The target was a type II toxin-antitoxin system RelE/ParE family toxin.

Target sequence: MTPHEVYEVLYTESAARDRDRLDPTRRASFEKAIDILAHDPYTALSRPIGAGDQDREIRLTSQIVAEYMVSRGRLLLVVLRVFDDADILLPEG

Starting nanobody, numbered sequentially along the chain: QLQLVESGGGLVQAGGSMRLSCAASGSISSDLMGWHRQAPGKQRELVAAILDGSTYYDDSVKGRFTISRDNTKNTVYLQMNSLKVEDTAVYYCARYVKRGSILPEYWGQGTQVTVSS

Predicted complex (target, then binder):
Amino acid sequence: MTPHEVYEVLYTESAARDRDRLDPTRRASFEKAIDILAHDPYTALSRPIGAGDQDREIRLTSQIVAEYMVSRGRLLLVVLRVFDDADILLPEG
Amino acid sequence: QLQLVESGGGLVQAGGSMRLSCAASGSISSDLMGWHRQAPGKQRELVAAILDGSTYYDDSVKGRFTISRDNTKNTVYLQMNSLKVEDTAVYYCARYVKRGSILPEYWGQGTQVTVSS
Repeated sequence: MTPHEVYEVLYTESAARDRDRLDPTRRASFEKAIDILAHDPYTALSRPIGAGDQDREIRLTSQIVAEYMVSRGRLLLVVLRVFDDADILLPEG
Repeated sequence: QLQLVESGGGLVQAGGSMRLSCAASGSISSDLMGWHRQAPGKQRELVAAILDGSTYYDDSVKGRFTISRDNTKNTVYLQMNSLKVEDTAVYYCARYVKRGSILPEYWGQGTQVTVSS
């Protein structure tokens, strides 16, 4: 029996490539942070970025932001994008 | 194997609307589904995704595009409003299939959307 508090973390292929492009030290920090997020995907440190509250964004480290989707009924946390820049969420044009 | 067939593309004037459909040959009710697009000379990019009742949109289409799913018809839709010339691309429906902790992407043949000024 799996506790309801722990979500399974899944990555799209593109999100996994984004994660894998991080240098080893920052990748390790990212992976630790994502494991913590899996215990509380709706943490007050994250914010909804869509019409509901299940499409979310969180700053995981000083330089790394993740966008993810949550399925509460299936206990899934799906990472869609990983950004390595504080300004990547502000489109230039 | 589950098949995806996109339809609904064509030529449309800028400012217009278009609805794309993606018919699956089997159930997609529990799958992460998405729409990608590939403009000429560019890499394929994620436009929108849907998982259960949750939706995701790329910043370039927020407020203009709406993804939805009809599980009784095994169909995913992309409603595209306020179309811009920059939206011109081949649009692909994608199904994400879990392989361990990774979700490989499987897509159909695509449907061309051309937005003229």

All structures and binding outcomes here were computed, not measured.

## Candidate 1: Y96W

Tyr96, in the nanobody's CDR3 loop, rested against the toxin's Thr12. With tryptophan there, the candidate scored far below the starting design, and the model found no convincing way to dock it. The larger ring may have been hard to accommodate in this particular sequence. The starting sequence remained the working design.

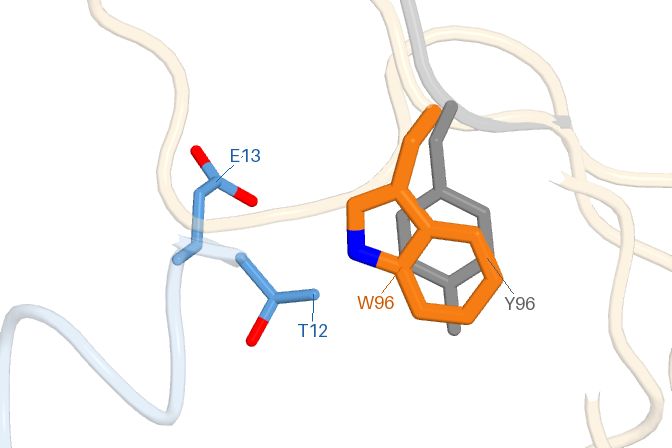
Y96W overlaid on the earlier pose, with the old side chain in gray, the new one in orange, and target residues Thr12 and Glu13 in blue. Here and below, any dashes link polar atoms that lie close in one sampled model; a bond that most other predictions lack is treated as absent in the text.

## Candidate 2: S54T+K98R+S101D

Ser54 in CDR2 touched the toxin's Gln54. In CDR3, Lys98 formed a salt bridge with target Glu8 and lay against Leu10, while Ser101 paired backbone to backbone with target Tyr11.

This candidate was predicted to bind more tightly and became the working design. All three positions kept their contacts, and Thr54 added packing against target Met69 and a hydrogen bond to the Val70 backbone. Nanobody Leu103 and Glu105 gained hydrogen bonds to the backbones of target Glu13 and Ser14, respectively, although Leu103 left target Val78. Threonine's extra methyl group plausibly improved the fit, but no substitution was tested alone.

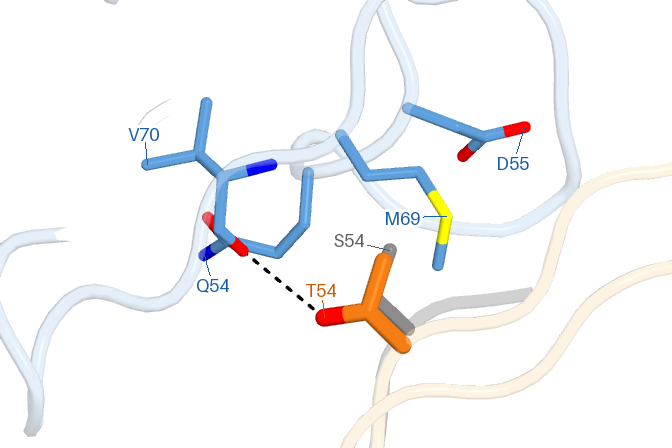
S54T beside target Gln54, Asp55, Met69 and Val70.

## Candidate 3: D52Q+T54L+D58W

In CDR2, Asp52 hydrogen-bonded to the toxin's Ser71 and paired with Arg74, Thr54 met target Gln54, Met69 and Val70, and Asp58 formed a salt bridge with target Arg81.

The result scored below the working design. Gln52 only grazed its partners, Leu54 touched target Gln54 and Ser71 without a hydrogen bond, and Trp58 merely leaned on target Arg81. Removing two negative charges that faced arginines probably contributed.

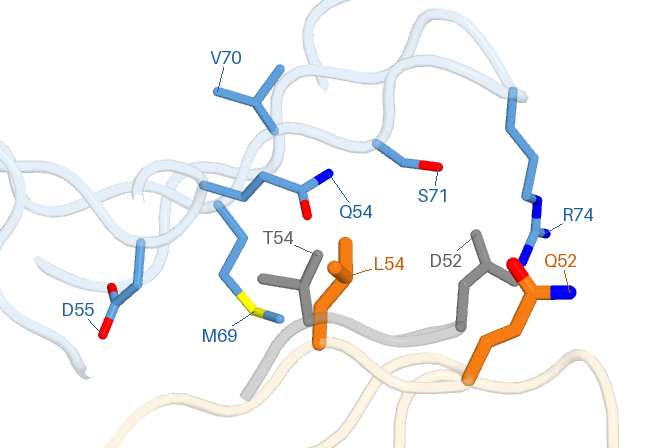
T54L and D52Q with target Gln54, Met69, Ser71 and Arg74.

## Candidate 4: I50Y+D52H+R98Y

Ile50 in CDR2 hardly reached the toxin's Met69. Asp52 held target Ser71 and Arg74, and Arg98 engaged target Glu8 and Leu10.

By the model, this combination was far less likely to bind. Tyr50 added no real contact, His52 kept the hydrogen bond but only packed against target Arg74, and Tyr98 lay on target Leu10 and Leu76. Two salt bridges were gone, as was the bond from nanobody Ser30 to target Arg74, and the new packing apparently could not compensate.

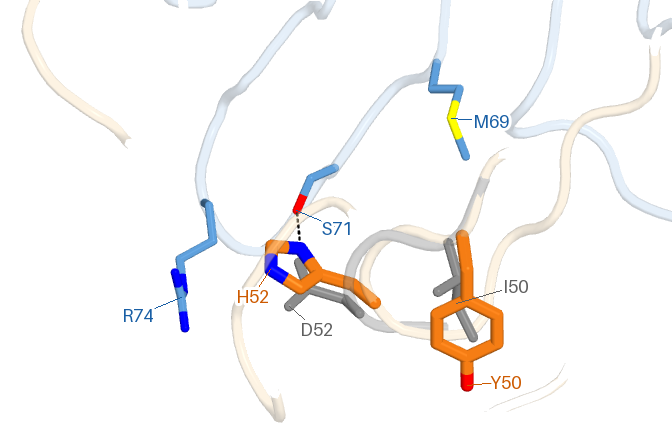
D52H and I50Y near target Met69, Ser71 and Arg74.

## Candidate 5: L32M+D101T+I102T

Leu32 in CDR1 sat against the toxin's Met69, Asp101 made the backbone bond to target Tyr11, and Ile102 touched target Glu13.

Predicted binding was essentially unchanged, so the working design stayed. Met32 shifted to target Val78, Thr101 preserved the backbone bond, and Thr102 made little contact. Elsewhere, two backbone bonds to target Glu13 disappeared, perhaps offset by fresh packing from nanobody Leu51, Leu103 and Pro104.

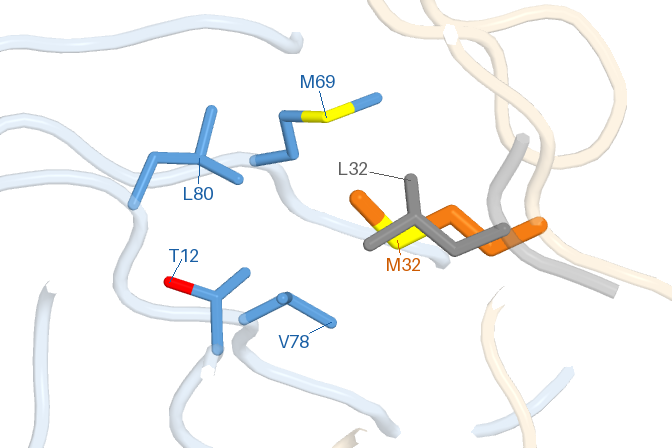
L32M among target Thr12, Met69, Val78 and Leu80.

## Candidate 6: Y56F

Tyr56 in CDR2 lay across the toxin's Ile49, Glu67, Met69 and Leu80, and hydrogen-bonded to Glu67 and Arg81.

Phenylalanine scored level with the working design and was not kept. It lost both hydrogen bonds but covered the same surface, also packing against target Asp55 and Arg81. Tyrosine's hydroxyl therefore seemed to offer little net benefit.

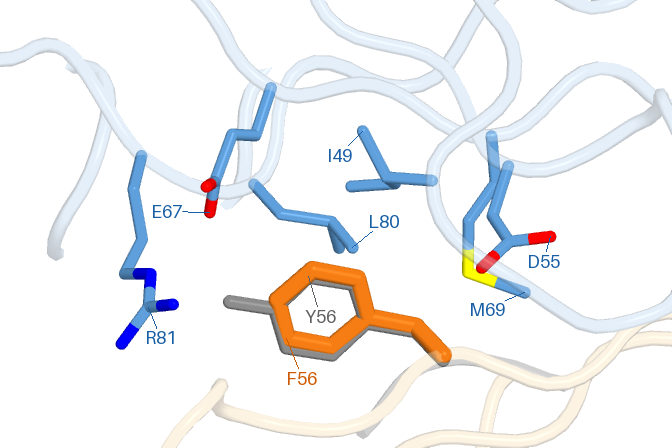
Y56F with target Ile49, Asp55, Glu67, Met69, Leu80 and Arg81.

## Candidate 7: L32D+Y56S+Y96R

Leu32 touched the toxin's Met69, Tyr56 covered the patch around target Met69 and Leu80, and Tyr96 met target Thr12.

The candidate scored far below the working design and yielded no reliable complex. Trading three packing side chains for charged or small polar ones likely removed too much nonpolar contact, though the blame could not be divided.

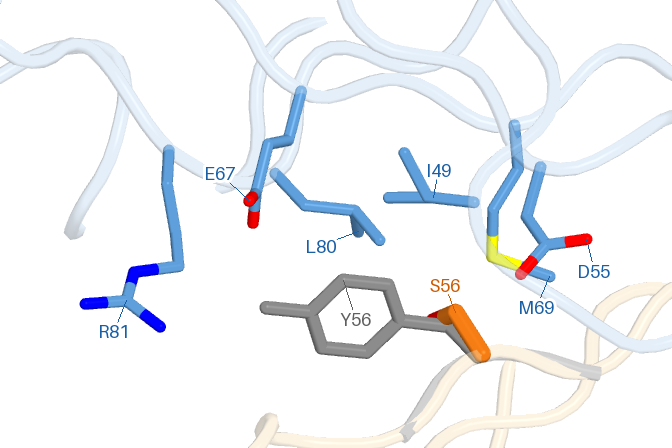
Y56S overlaid on the earlier pose, near target Ile49, Glu67, Met69 and Leu80.

## Candidate 8: D52E+E105S

Asp52 linked the toxin's Ser71 and Arg74, while Glu105 in CDR3 packed against target Glu13 and hydrogen-bonded to both Glu13 and Ser14.

Weaker binding was predicted for this pair. Glu52 retained the salt bridge but lost the bond to target Ser71, and Ser105 kept only its backbone bond to target Glu13. Glutamate may have been too long to serve both partners at position 52, or serine too short at 105, or both.

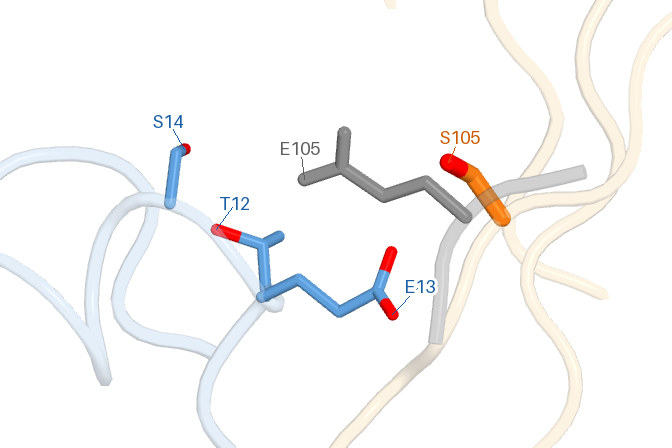
E105S beside target Thr12, Glu13 and Ser14.

## Candidate 9: L51D+L103Q+E105Q

Leu51 in CDR2 skimmed the toxin's Met69, Ser71, Arg74 and Val78. Leu103 lay along target Leu10, Tyr11 and Thr12, with backbone bonds to Tyr11 and Glu13, and Glu105 held target Glu13 and Ser14.

The model rated this candidate much less likely to bind and could not place it with confidence. Putting charged or polar groups where two leucines faced partly hydrophobic surface was a plausible cause.

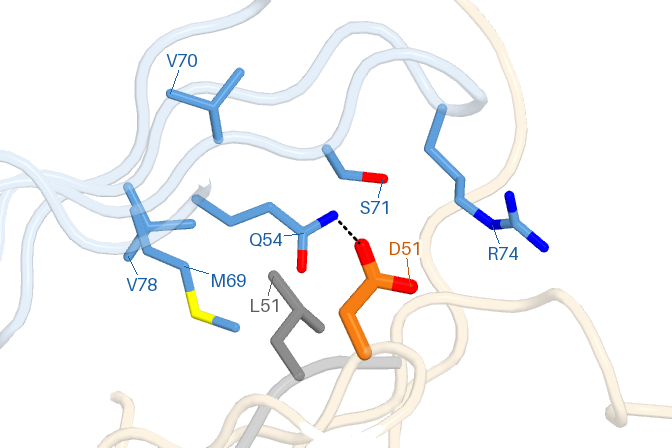
L51D near target Met69, Ser71, Arg74 and Val78.

## Candidate 10: L103V

This substitution changed only Leu103, which ran along the toxin's strand from Leu10 to Thr12.

Valine was predicted to bind far more weakly, and no dependable pose emerged. Hydrophobicity alone appeared insufficient. Valine is shorter and branches closer to the backbone, so it may have lacked the reach to pack while the main chain held its hydrogen bonds.

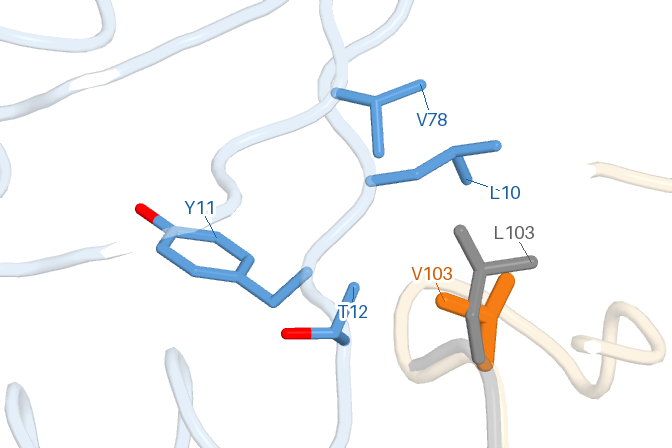
L103V with target Leu10, Tyr11, Thr12 and Val78.

## Candidate 11: Y56H

Tyr56 still spanned the toxin's Ile49, Met69 and Leu80, bonding to Glu67 and Arg81.

Histidine scored above tyrosine and entered the working design. His56 stayed on target Met69 and Leu80 and gained packing and a hydrogen bond with Asp55. Nanobody Leu103 regained target Val78, while nanobody Glu105 lost some contacts. Since phenylalanine had made no difference, the advantage probably came from a compact ring that could both pack and bond to the patch's acidic edge.

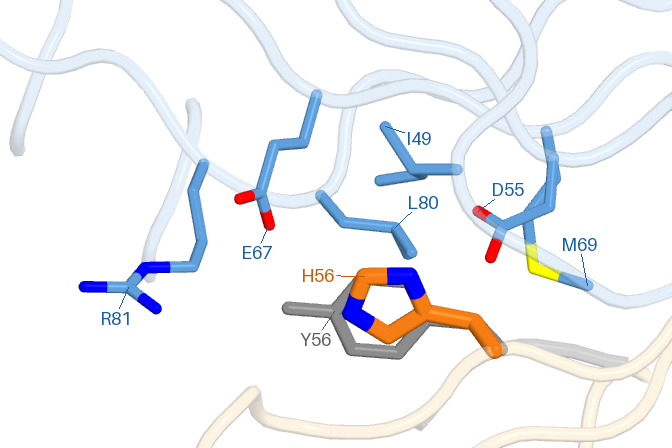
Y56H among target Asp55, Glu67, Met69 and Leu80.

## Candidate 12: S30G+P104A

Ser30 in CDR1 hydrogen-bonded through its backbone to the toxin's Arg74, and Pro104 in CDR3 touched target Glu13.

The pair was predicted to bind more tightly, and both substitutions were carried forward. Gly30 kept the backbone bond. Ala104 made little contact itself, but its neighbors gained some: Leu103 with target Thr12, and Glu105 with target Glu13. Extra backbone freedom may have let the loops settle better, although either substitution could have been responsible.

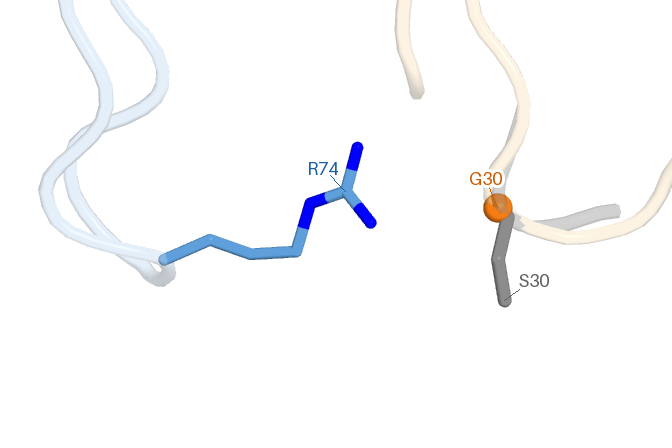
S30G beside target Arg74.

## Candidate 13: I102V

Ile102 rested on Glu13 in a helix of the toxin. Shortening it to valine left predicted binding about the same, and isoleucine stayed. Val102 touched target Glu13 and Ala16, suggesting that the missing methyl group was dispensable.

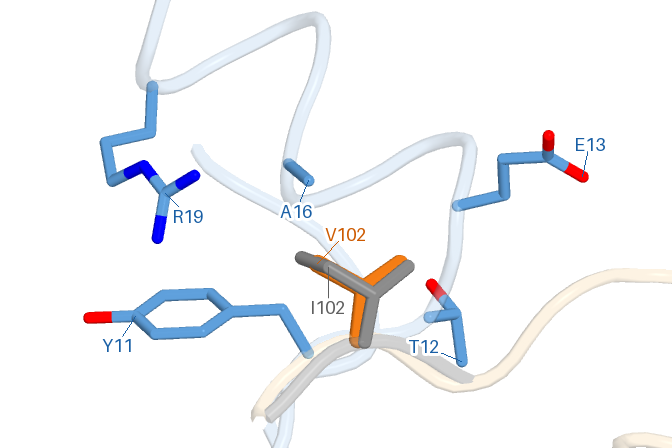
I102V near target Tyr11, Glu13, Ala16 and Arg19.

## Candidate 14: Y96W

Tyr96 still lay against the toxin's Thr12, now in a nanobody with six other substitutions.

The candidate scored on a par with the working design and was not adopted. Trp96 kept the same contact. Nanobody Leu51 gained packing on target Ser71, while Asp58 lost its salt bridge and Glu105 lost bonds to the target's backbone. The contacts did not explain the contrast with candidate 1, but tryptophan's effect evidently depended on the surrounding sequence.

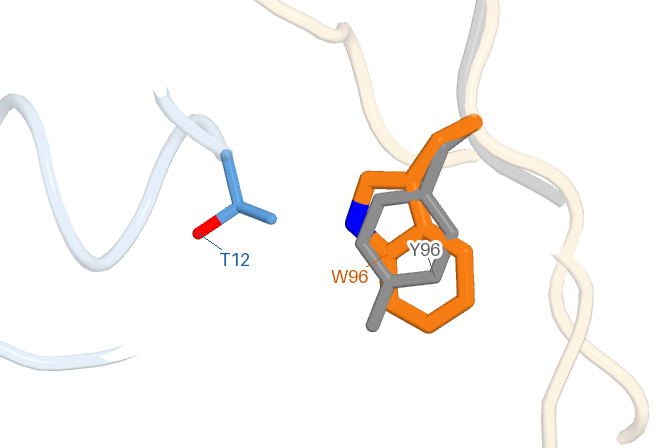
Y96W against target Thr12.

## Candidate 15: T54A+H56Y+A104P

Thr54 touched the toxin's Gln54 and Met69. His56 by now bonded to both target Asp55 and Glu67, and Ala104 just brushed target Glu13.

This candidate fell far below the working design. Ala54 no longer reached target Met69, and Tyr56 bonded to target Glu67 and Arg81 but not Asp55. Pro104 made little contact, and both its neighbors lost interactions. Undoing parts of three earlier gains at once probably explained the size of the drop.

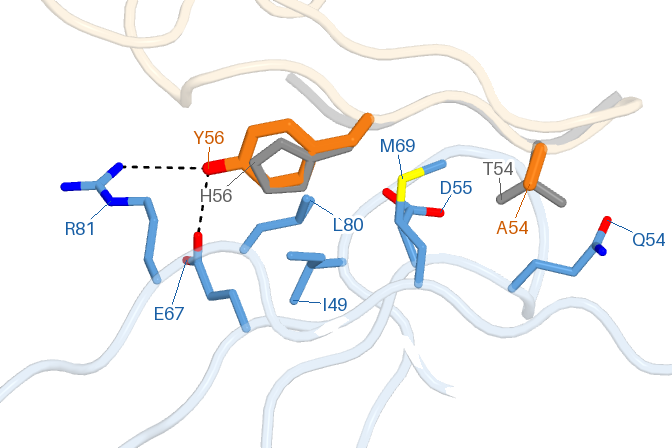
H56Y and T54A with target Gln54, Asp55, Glu67, Met69 and Arg81.

## Candidate 16: G30R+D101E+E105R

Gly30 and Asp101 made backbone bonds to the toxin's Arg74 and Tyr11, respectively, and Glu105 engaged target Glu13 and Ser14.

By the model, binding was about as likely as before, so the working design stood. Both backbone bonds at 30 and 101 survived. Glu101 gained a salt bridge with target Arg19, and Arg105 gained one with target Glu13. However, Arg30 sat near target Arg74 and Arg105 near target Arg17, so repulsion and the hydrogen bonds lost at 105 may have canceled the gains.

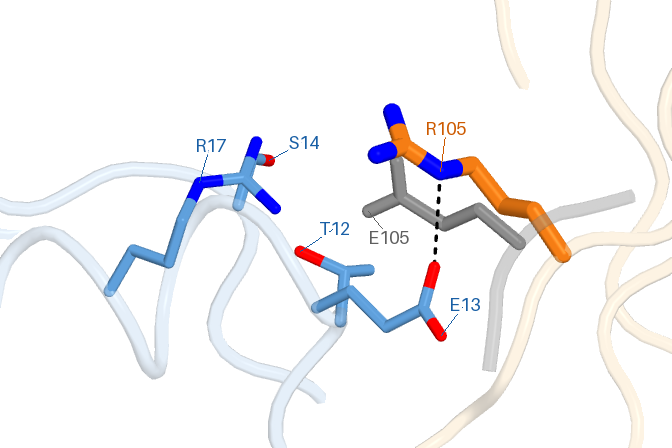
E105R beside target Thr12, Glu13, Ser14 and Arg17.

## The final design

The best design was candidate 12, carrying S30G+S54T+Y56H+K98R+S101D+P104A. It scored far above the starting nanobody, with a confidently predicted interface.

Final sequence: QLQLVESGGGLVQAGGSMRLSCAASGSISGDLMGWHRQAPGKQRELVAAILDGTTHYDDSVKGRFTISRDNTKNTVYLQMNSLKVEDTAVYYCARYVRRGDILAEYWGQGTQVTVSS

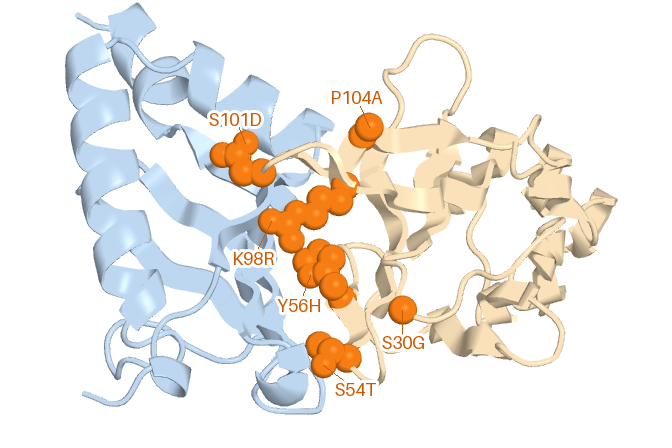
The final complex, with the target in pale blue, the nanobody in pale orange, and side chains that differ from the start as orange spheres.

## What this target wants

In CDR3, the predictions favored backbone pairing with the toxin's Tyr11 and Glu13, anchored by leucine at nanobody position 103. Around it, the best design had an aromatic residue at 96 on target Thr12, a positive charge at 98 facing target Glu8, and glutamate at 105 bonding to target Glu13 and Ser14. Positions 101 and 102 were more forgiving.

In CDR2, they favored aspartate at 52 for target Ser71 and Arg74, threonine at 54 against target Gln54 and Met69, and histidine at 56, where the target's hydrophobic Met69 and Leu80 meet its acidic Asp55 and Glu67. Aspartate at 58 paired with target Arg81, though that bridge seemed less essential. In the other loops, glycine at 30 and alanine at 104 were favored as a pair.

The predictions argued against valine at 103, and against combinations that neutralized position 52 or replaced the packing residues at 32, 51, 56, 96 and 103 with charged or non-aromatic polar side chains. New salt bridges brought no predicted gain when like charges came with them.